The target was a thioesterase domain-containing protein from Alphaproteobacteria.

Target sequence: MPYSDEGFIGLVGPFWQRPDGDSFRYAFMAEDKHHNRRGVVQGGMLMTFADRSLGMTCWYANGRQPQATVQLDVHFVDAVQIGEFVQAKCRVVRRTRSLVFMAADLVVGTRVVATAQGVWKTVKPKA

Starting minibinder: MEDDRRDWVRPGRSTRRLYRLFFRQNARRPDSPLGEIARHAVRMLEDGASDEAIMRITDDFHRARADPEFGRRYVRRLR

The two are predicted to dock like this:
């Protein structure tokens, strides 16, 4: 899948990308557009970032087969301030025939700000 | 505060730069099939291969990662 900042990703992104072993790692810079009333990053932004980062990692690990998100859980561990650079460190917990179990830590430096886990389903490509 | 973002690639920009970084790192792998595919991809990038050709070998890299038998067949054809 080509990396693009059009559409929704352009509104909330950019989601920076770098190589990380046989996969990629993702990040975003916390900006004013991401904050809630208290001046910290919205939980929904962290959920969106986790969904995209885990989904992309899953997709590459599963041979780029079409996939759909079945479940995503996020625990918000620490506040993210504007100006912080948030990375997703994603891992494949297990692949089965039709499901991929994923987990991630969202970090600023070494500080864990959120944890996420989810399940992706391999879907049939459209004919 | 000074960022380490030299290795980070922005969406919609420098797609070839991202793949160059990716495949150069993986070209250091001593193993087959992934190391061999990555070394071939680096040569393609140096030879100015089209974006479509780079996307195709990227596809094949990840298929080989997920399916070792596909990977073994793939590298046999590269040789």
């Amino acid at each position: 899948m080509p990396y693009s900042d059009e559409g929704f990703i352009g509104l909330v992104g950019p989601f920076w990308q770098r190589p990380d072993g046989d996969s990629f790692r993702y990040a975003f810079m916390a900006e004013d557009k991401h904050h809630n009333r208290r001046g910290v990053v919205q939980g929904g932004m962290l959920m969106t970032f986790a969904d995209r980062s885990l989904g992309m990692t899953c997709w590459y690990a599963n041979g780029r087969q079409p996939q759909a998100t079945v479940q995503l859980d996020v625990h918000f561990v620490d506040a993210v301030q504007i100006g912080e650079f948030v990375q997703a460190k994603c891992r494949v917990v297990r692949r089965t025939r039709s499901l991929v179990f994923m987990a991630a830590d969202l970090v600023v430096g070494t500080r864990v700000v959120a944890t996420a886990q989810g399940v992706w389903k391999t879907v049939k490509p459209k004919a | 505060m000074e960022d380490d973002r030299r290795d980070w690639v922005r969406p919609g920009r420098s797609t070839r730069r991202l793949y160059r970084l990716f495949f150069r790192q993986n070209a250091r792998r001593p193993d087959s099939p992934l190391g061999e595919i990555a070394r071939h991809a680096v040569r393609m990038l140096e030879d100015g291969a089209s974006d479509e050709a780079i996307m195709r070998i990227t596809d094949d890299f990840h298929r080989a990662r997920a399916d070792p038998e596909f990977g073994r067949r793939y590298v046999r054809r590269l040789r």

Every structure and binding outcome here was predicted by computation rather than measured.

## Variant 1: position 2

When binder glutamate 2 was changed to aspartate, the predicted verdict for binding was no real change. Neither side chain in this loop kept steady contact with the target, which probably explains the tie. The starting design remained the parent, the design on which new changes were made.

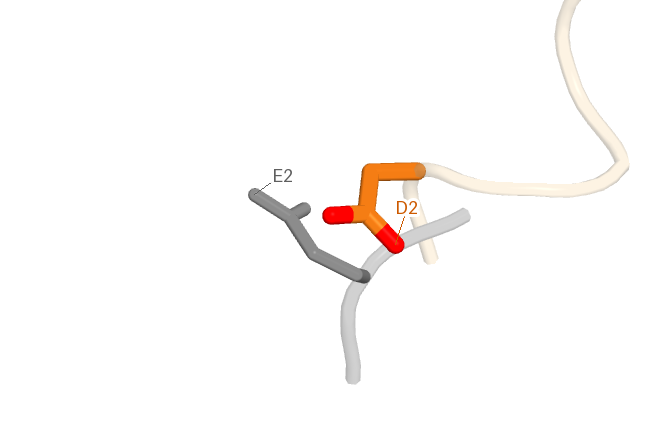
Glutamate 2 to aspartate, with the old side chain gray and the new one orange; target residues, otherwise blue, are too distant to appear. These views use one predicted model apiece and draw its polar contacts as dashes; only those that persist from model to model count as bonds in the text.

## Variant 2: positions 7, 25 and 26

With aspartate 7 to glutamate, glutamine 25 to glutamate and asparagine 26 to aspartate, the complex was predicted to hold less tightly than the parent's. Loop residue 7 kept its salt bridge to target Arg18 but stopped packing against it. In the first helix, position 26 lost its hydrogen bond to the target's Gly21 backbone, plausibly because aspartate lacks asparagine's donor group.

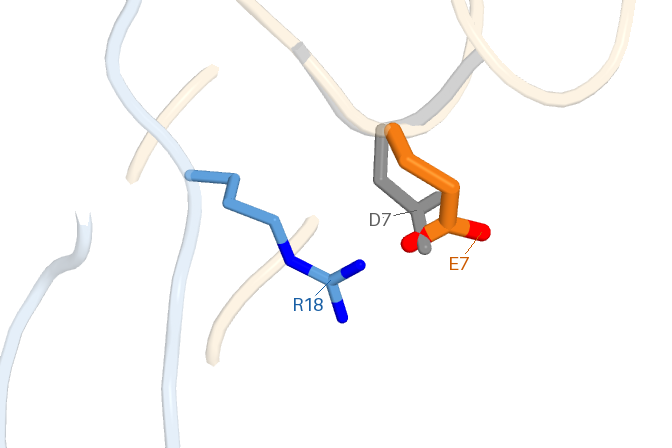
Aspartate 7 to glutamate, beside target Arg18.

## Variant 3: positions 9, 15 and 18

For valine 9 to serine, threonine 15 to arginine and leucine 18 to methionine, predicted binding moved downward. In the binder's strand, Ser9 preserved the backbone hydrogen bond with target Gln17. In its first helix, Arg15 reached target Tyr3 and Gln17, while Met18 lost target Arg18. These contacts revealed no clear culprit.

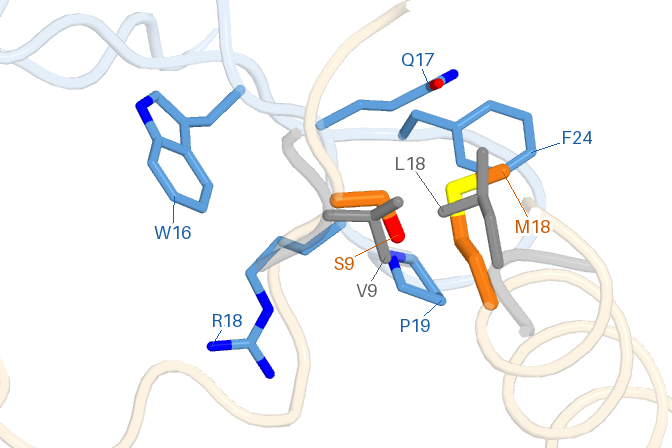
Leucine 18 to methionine and valine 9 to serine, with target Gln17, Arg18, Pro19 and Phe24.

## Variant 4: positions 10, 29 and 66

When arginine 10 to lysine, arginine 29 to tyrosine and alanine 66 to arginine were introduced, the computed verdict was impaired binding. Binder Lys10 still lay against target Pro14 and Trp16. In the binder's third helix, however, Arg66 gave up target Asn62 and brought a positive charge close to target Arg95, so repulsion may have contributed.

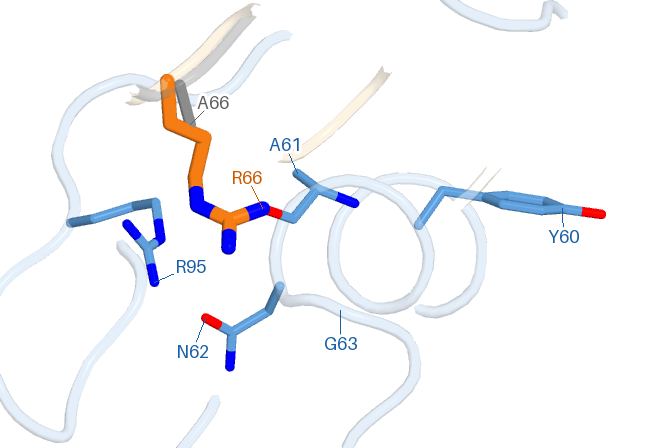
Alanine 66 to arginine near target Ala61, Asn62 and Arg95, with the old binder overlaid on the new pose.

## Variant 5: position 11

The proline 11 to methionine variant was predicted to bind more tightly than the parent. In this loop, proline had touched target Tyr3 and Phe15; the longer methionine also reached Trp16, Gln17, Tyr26 and Met56. It formed a backbone hydrogen bond with target Phe15 too, probably using the amide hydrogen that proline lacks. Both effects may have helped, and this variant became the parent.

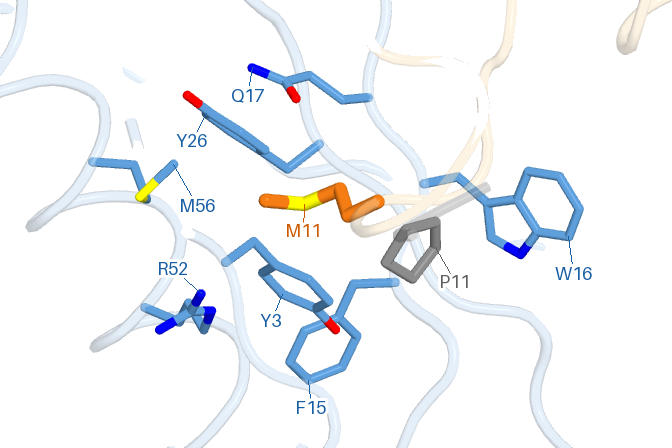
Proline 11 to methionine, among target Tyr3, Phe15, Trp16, Gln17, Tyr26 and Met56.

## Variant 6: positions 5, 7 and 22

Arginine 5 to leucine, aspartate 7 to glutamate and phenylalanine 22 to leucine sent predicted binding sharply downward. Loop residue 5 let go of target Phe85, while residue 7 kept its contacts. In the binder's first helix, Leu22 retained target Pro19, Asp22 and Phe24 but lost Ser23. Leucine may cover this patch less well than a ring, though that change was never isolated.

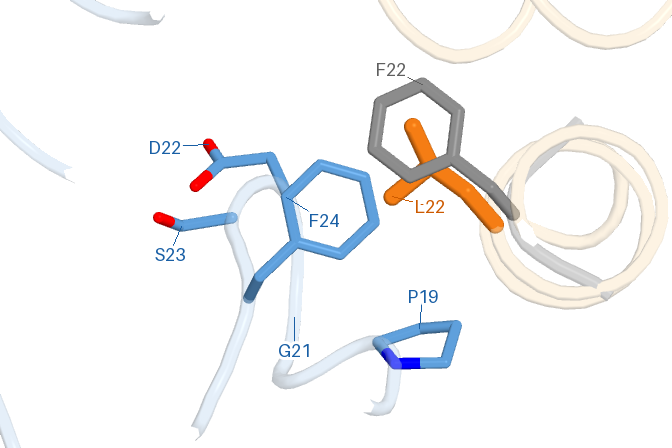
Phenylalanine 22 to leucine, with target Pro19, Asp22, Ser23 and Phe24.

## Variant 7: positions 47, 58 and 62

With aspartate 47 to alanine, threonine 58 to alanine and histidine 62 to phenylalanine, the predicted verdict was improved binding. Positions 47 and 58 had little or no target contact. The binder's Phe62, in the third helix, kept histidine's contacts with target Tyr60 and Arg64 and added Phe24. A nonpolar ring plausibly suits those aromatic neighbours, but the gain belonged to the set, and all three changes were carried forward.

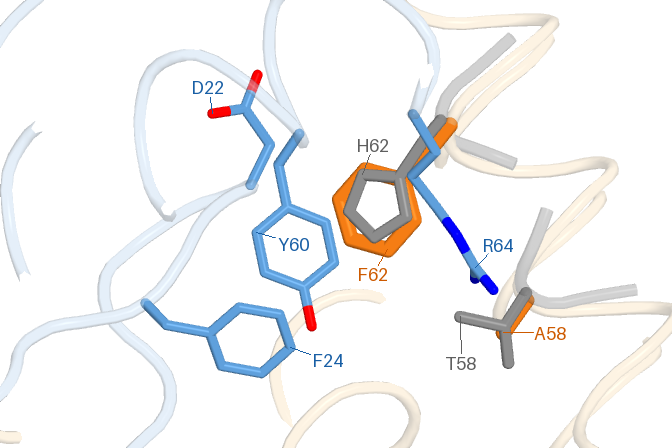
Histidine 62 to phenylalanine and threonine 58 to alanine, with target Phe24, Tyr60 and Arg64.

## Variant 8: position 9

The valine 9 to alanine variant was modelled as binding about as tightly as the parent, which stayed in place. The strand's hydrogen bond with target Gln17 survived. Because that bond joined backbone to backbone, the side chain probably mattered little.

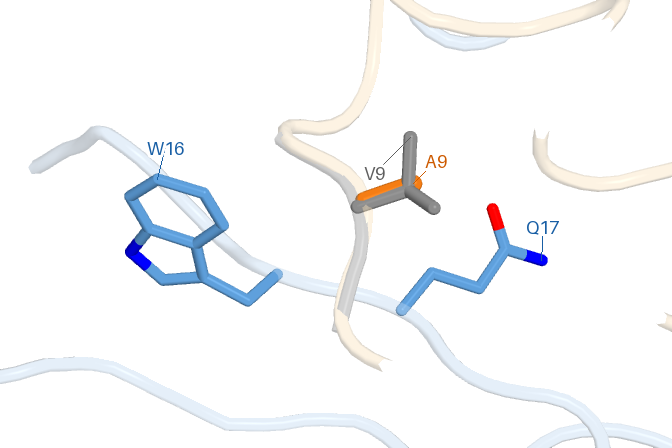
Valine 9 to alanine, beside target Trp16 and Gln17.

## Variant 9: positions 9, 11 and 58

For valine 9 to isoleucine, methionine 11 to tyrosine and alanine 58 to aspartate, the direction of predicted binding was downward. Binder Tyr11 lost target Trp16 but reached Ser4 and Ile9 and hydrogen-bonded to Arg52. Binder Asp58 gained a salt bridge with target Arg64, while binder Tyr19 left target Phe24. The new polar contacts looked attractive, and the decline had no obvious explanation.

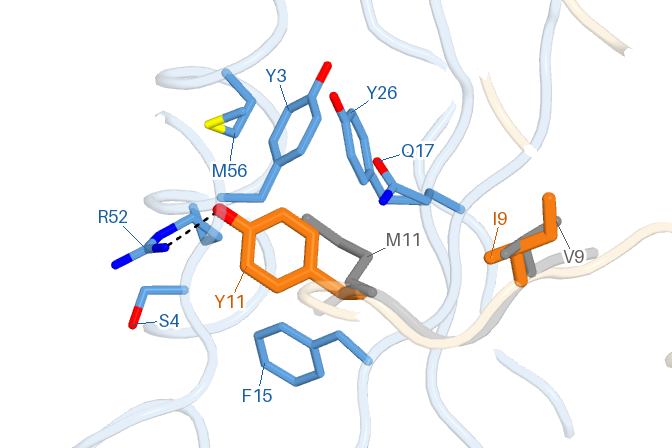
Methionine 11 to tyrosine and valine 9 to isoleucine, with target Tyr3, Phe15, Gln17 and Arg52.

## Variant 10: positions 3, 9 and 18

When aspartate 3 to histidine, valine 9 to alanine and leucine 18 to tryptophan were combined, the predicted verdict was severely impaired binding. Binder Trp18 added target Pro19 to its contacts, but binder Met11 stopped resting against target Trp16 and Gln17. The bulky ring may have disturbed the neighbouring fit, although position 3 could share the blame.

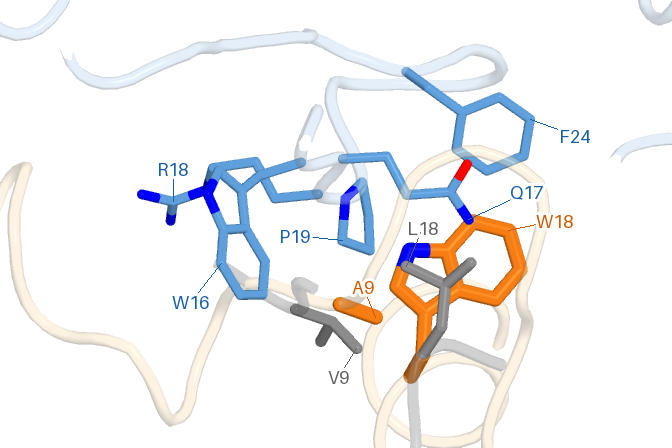
Leucine 18 to tryptophan and valine 9 to alanine, with target Gln17, Pro19 and Phe24.

## Variant 11: positions 2, 8 and 21

With glutamate 2 to tyrosine, tryptophan 8 to glutamine and leucine 21 to phenylalanine, the complex was expected to hold far less tightly than the parent's. The binder could not be placed reliably, leaving its new contacts unknown. Its strand residue Trp8 had covered target Trp16, Gln17, Arg18, Arg25, Tyr26, Ala27, Phe85 and Gln87, making the missing ring the leading suspect.

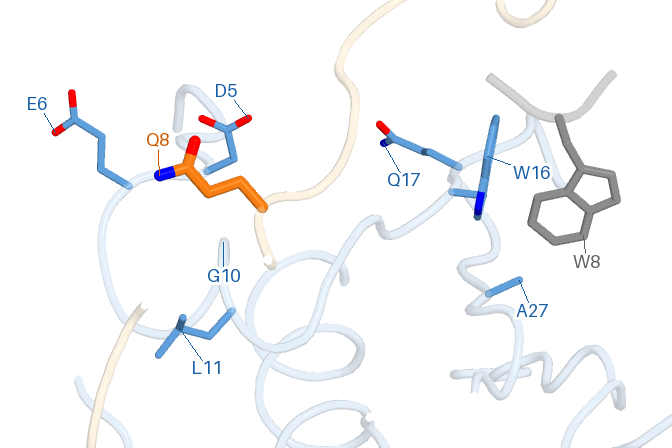
Tryptophan 8 to glutamine near target Trp16, Gln17 and Ala27, with the variant overlaid on the parent's pose.

## Variant 12: positions 18, 21 and 61

Leucine 18 to methionine, leucine 21 to methionine and phenylalanine 61 to methionine moved predicted binding downward. The first-helix methionines kept the leucines' target partners, Gln17, Phe24 and Pro19, while position 61 in the third helix lost target Asp22. That loss, or the cost of ordering more flexible side chains, could account for the result.

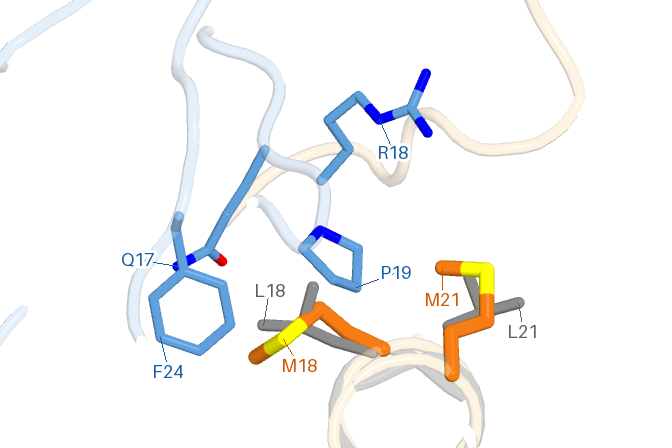
Leucines 18 and 21 to methionine, with target Gln17, Pro19 and Phe24.

## Variant 13: position 2

When glutamate 2 was changed to glutamine, the computed verdict was essentially unchanged binding, and the parent was retained. A hydrogen bond from this residue's backbone to target Arg18 disappeared, suggesting that it had contributed little.

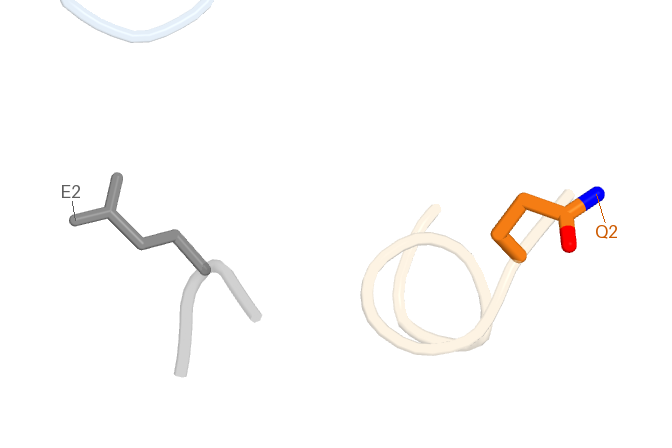
Glutamate 2 to glutamine, with the old binder overlaid on the new pose and no target residue near enough to draw.

## Variant 14: positions 13, 55 and 65

The variant with arginine 13 to glutamate, methionine 55 to glutamate and arginine 65 to lysine was predicted to bind more tightly than the parent. In the binder's third helix, Met55 had only grazed target Arg64; Glu55 formed a salt bridge with it, and binder Tyr19 added a hydrogen bond to the same arginine. Binder Lys65 preserved the interactions with target Asp22, while loop residue 13 made no lasting contact. Better charge pairing was a plausible but unisolated cause, and all three changes entered the parent.

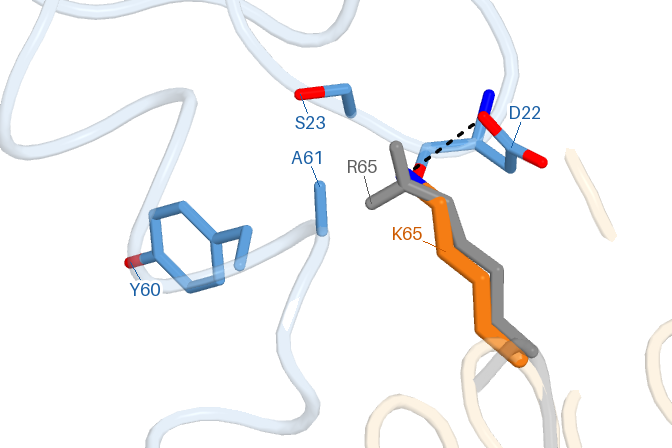
Arginine 65 to lysine, with target Asp22, Ser23, Tyr60 and Ala61.

## Variant 15: positions 5, 11 and 26

For arginine 5 to isoleucine, methionine 11 to phenylalanine and asparagine 26 to proline, predicted binding went steeply downward. Position 5 lost target Phe85, and position 11 traded target Met56 for Arg52. Binder Pro26 gave up the hydrogen bond to target Gly21 and may also have strained the first helix. Any of these could have mattered.

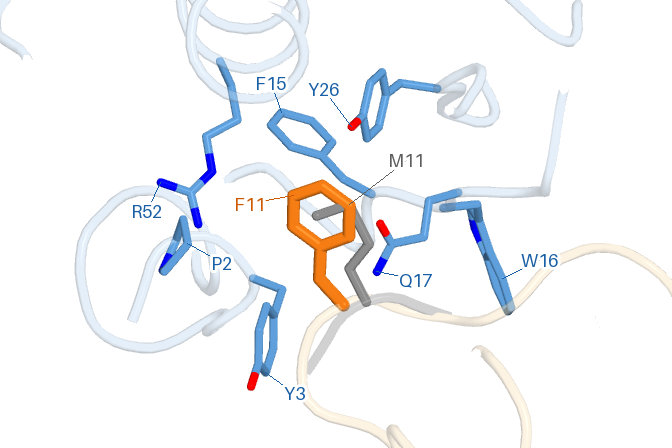
Methionine 11 to phenylalanine, among target Tyr3, Phe15, Tyr26 and Arg52.

## Variant 16: position 9

With valine 9 changed to phenylalanine, the predicted verdict for binding was about the same, so the parent stood. The backbone bond with target Gln17 persisted even with a large ring here. Elsewhere, binder Leu18 gained target Pro19 and binder Asp7 lost its packing against target Arg18.

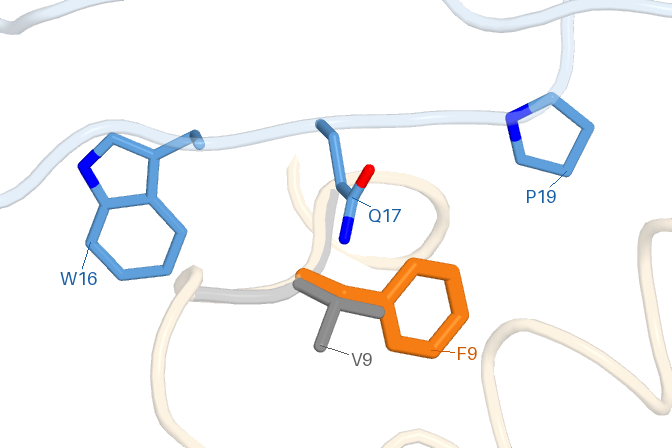
Valine 9 to phenylalanine, beside target Trp16, Gln17 and Pro19.

## Variant 17: positions 4, 11 and 62

The complex carrying aspartate 4 to arginine, methionine 11 to arginine and phenylalanine 62 to methionine was modelled as less tightly bound than the parent's. Loop residue 4 lost its salt bridge to target Arg18, and position 62 lost target Arg64. Binder Arg11 paired with target Asp5 but sat near target Arg52, whose like charge may have offset that gain.

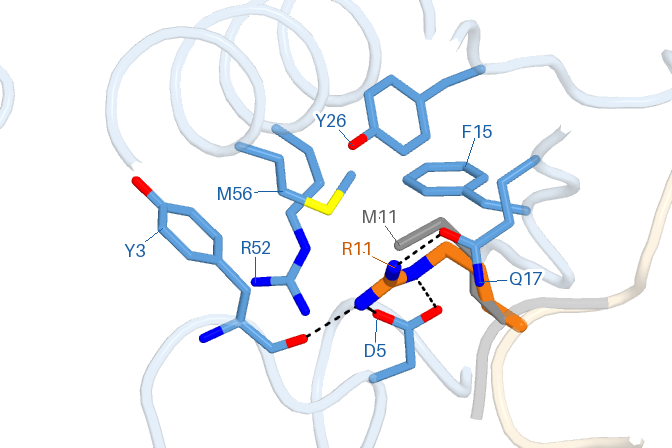
Methionine 11 to arginine, with target Tyr3, Asp5, Gln17 and Arg52.

## Variant 18: positions 11, 34 and 66

Methionine 11 to arginine, leucine 34 to serine and alanine 66 to arginine took predicted binding downward. Position 34, in the second helix, lost only a glancing contact with target Asp22. Binder Arg11 again approached target Arg52, and binder Arg66 again left target Asn62 to lie against Arg95. Repulsion at either site would fit the earlier results.

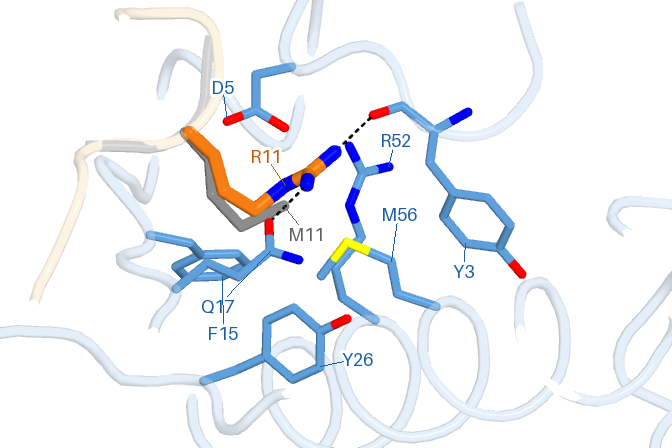
Methionine 11 to arginine, with target Asp5, Tyr26, Arg52 and Met56.

## Variant 19: positions 8, 34 and 65

When tryptophan 8 to asparagine, leucine 34 to threonine and lysine 65 to glutamine were introduced, the predicted verdict was greatly impaired binding. No trustworthy arrangement of the complex emerged, just as when binder Trp8 was replaced before. That again pointed to the ring as an anchor, although removing the charge that paired with target Asp22 may also have hurt.

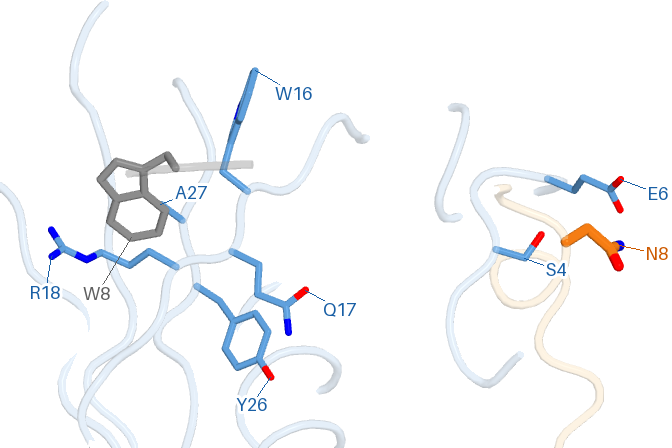
Tryptophan 8 to asparagine near target Trp16, Arg18 and Tyr26, with the variant overlaid on the parent's pose.

## The resulting design

Variant 14 was the best overall, with predicted binding far better than the start. It carried proline 11 to methionine, arginine 13 to glutamate, aspartate 47 to alanine, methionine 55 to glutamate, threonine 58 to alanine, histidine 62 to phenylalanine and arginine 65 to lysine.

Final sequence: MEDDRRDWVRMGESTRRLYRLFFRQNARRPDSPLGEIARHAVRMLEAGASDEAIERIADDFFRAKADPEFGRRYVRRLR

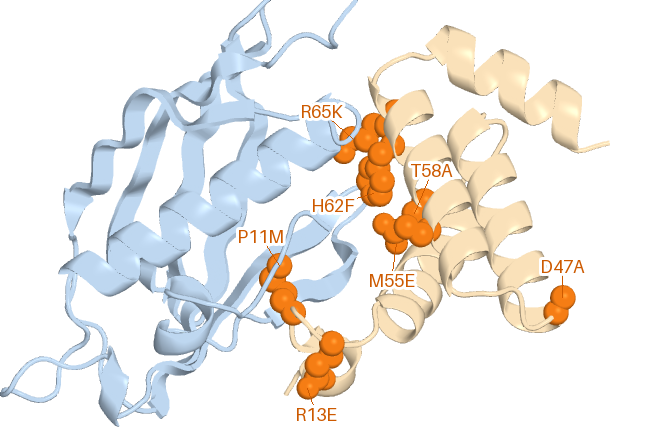
The whole final complex, with the target pale blue, the binder pale orange and side chains that differ from the start as orange spheres.

## What this target wants

The predictions favored a binder strand with tryptophan at position 8 spread across the target's strands, and backbone hydrogen bonds from positions 9 and 11 to target Gln17 and Phe15. Position 9 accepted valine, alanine or phenylalanine. Methionine at 11 was the only change shown to help on its own.

The remaining preferences were inferred from combined changes. On the binder's helices, the predictions favored leucines at 18 and 21 and phenylalanines at 22, 61 and 62, together covering target Pro19, Asp22, Phe24 and Tyr60, with binder Asn26 bonding to target Gly21. Complementary charges completed the best interface: acids at 4 and 7 for target Arg18, acids at 55 and 59 for target Arg64, and a base at 65 for target Asp22.

The predictions argued against replacing binder Trp8 with a smaller polar residue, or placing arginine at 11 or 66, near target Arg52 and Arg95. Aromatic rings at 11, aliphatic replacements for binder Arg5, methionine or tryptophan at 18, leucine at 22, and aspartate or proline at 26 likewise appeared only in variants expected to bind less well.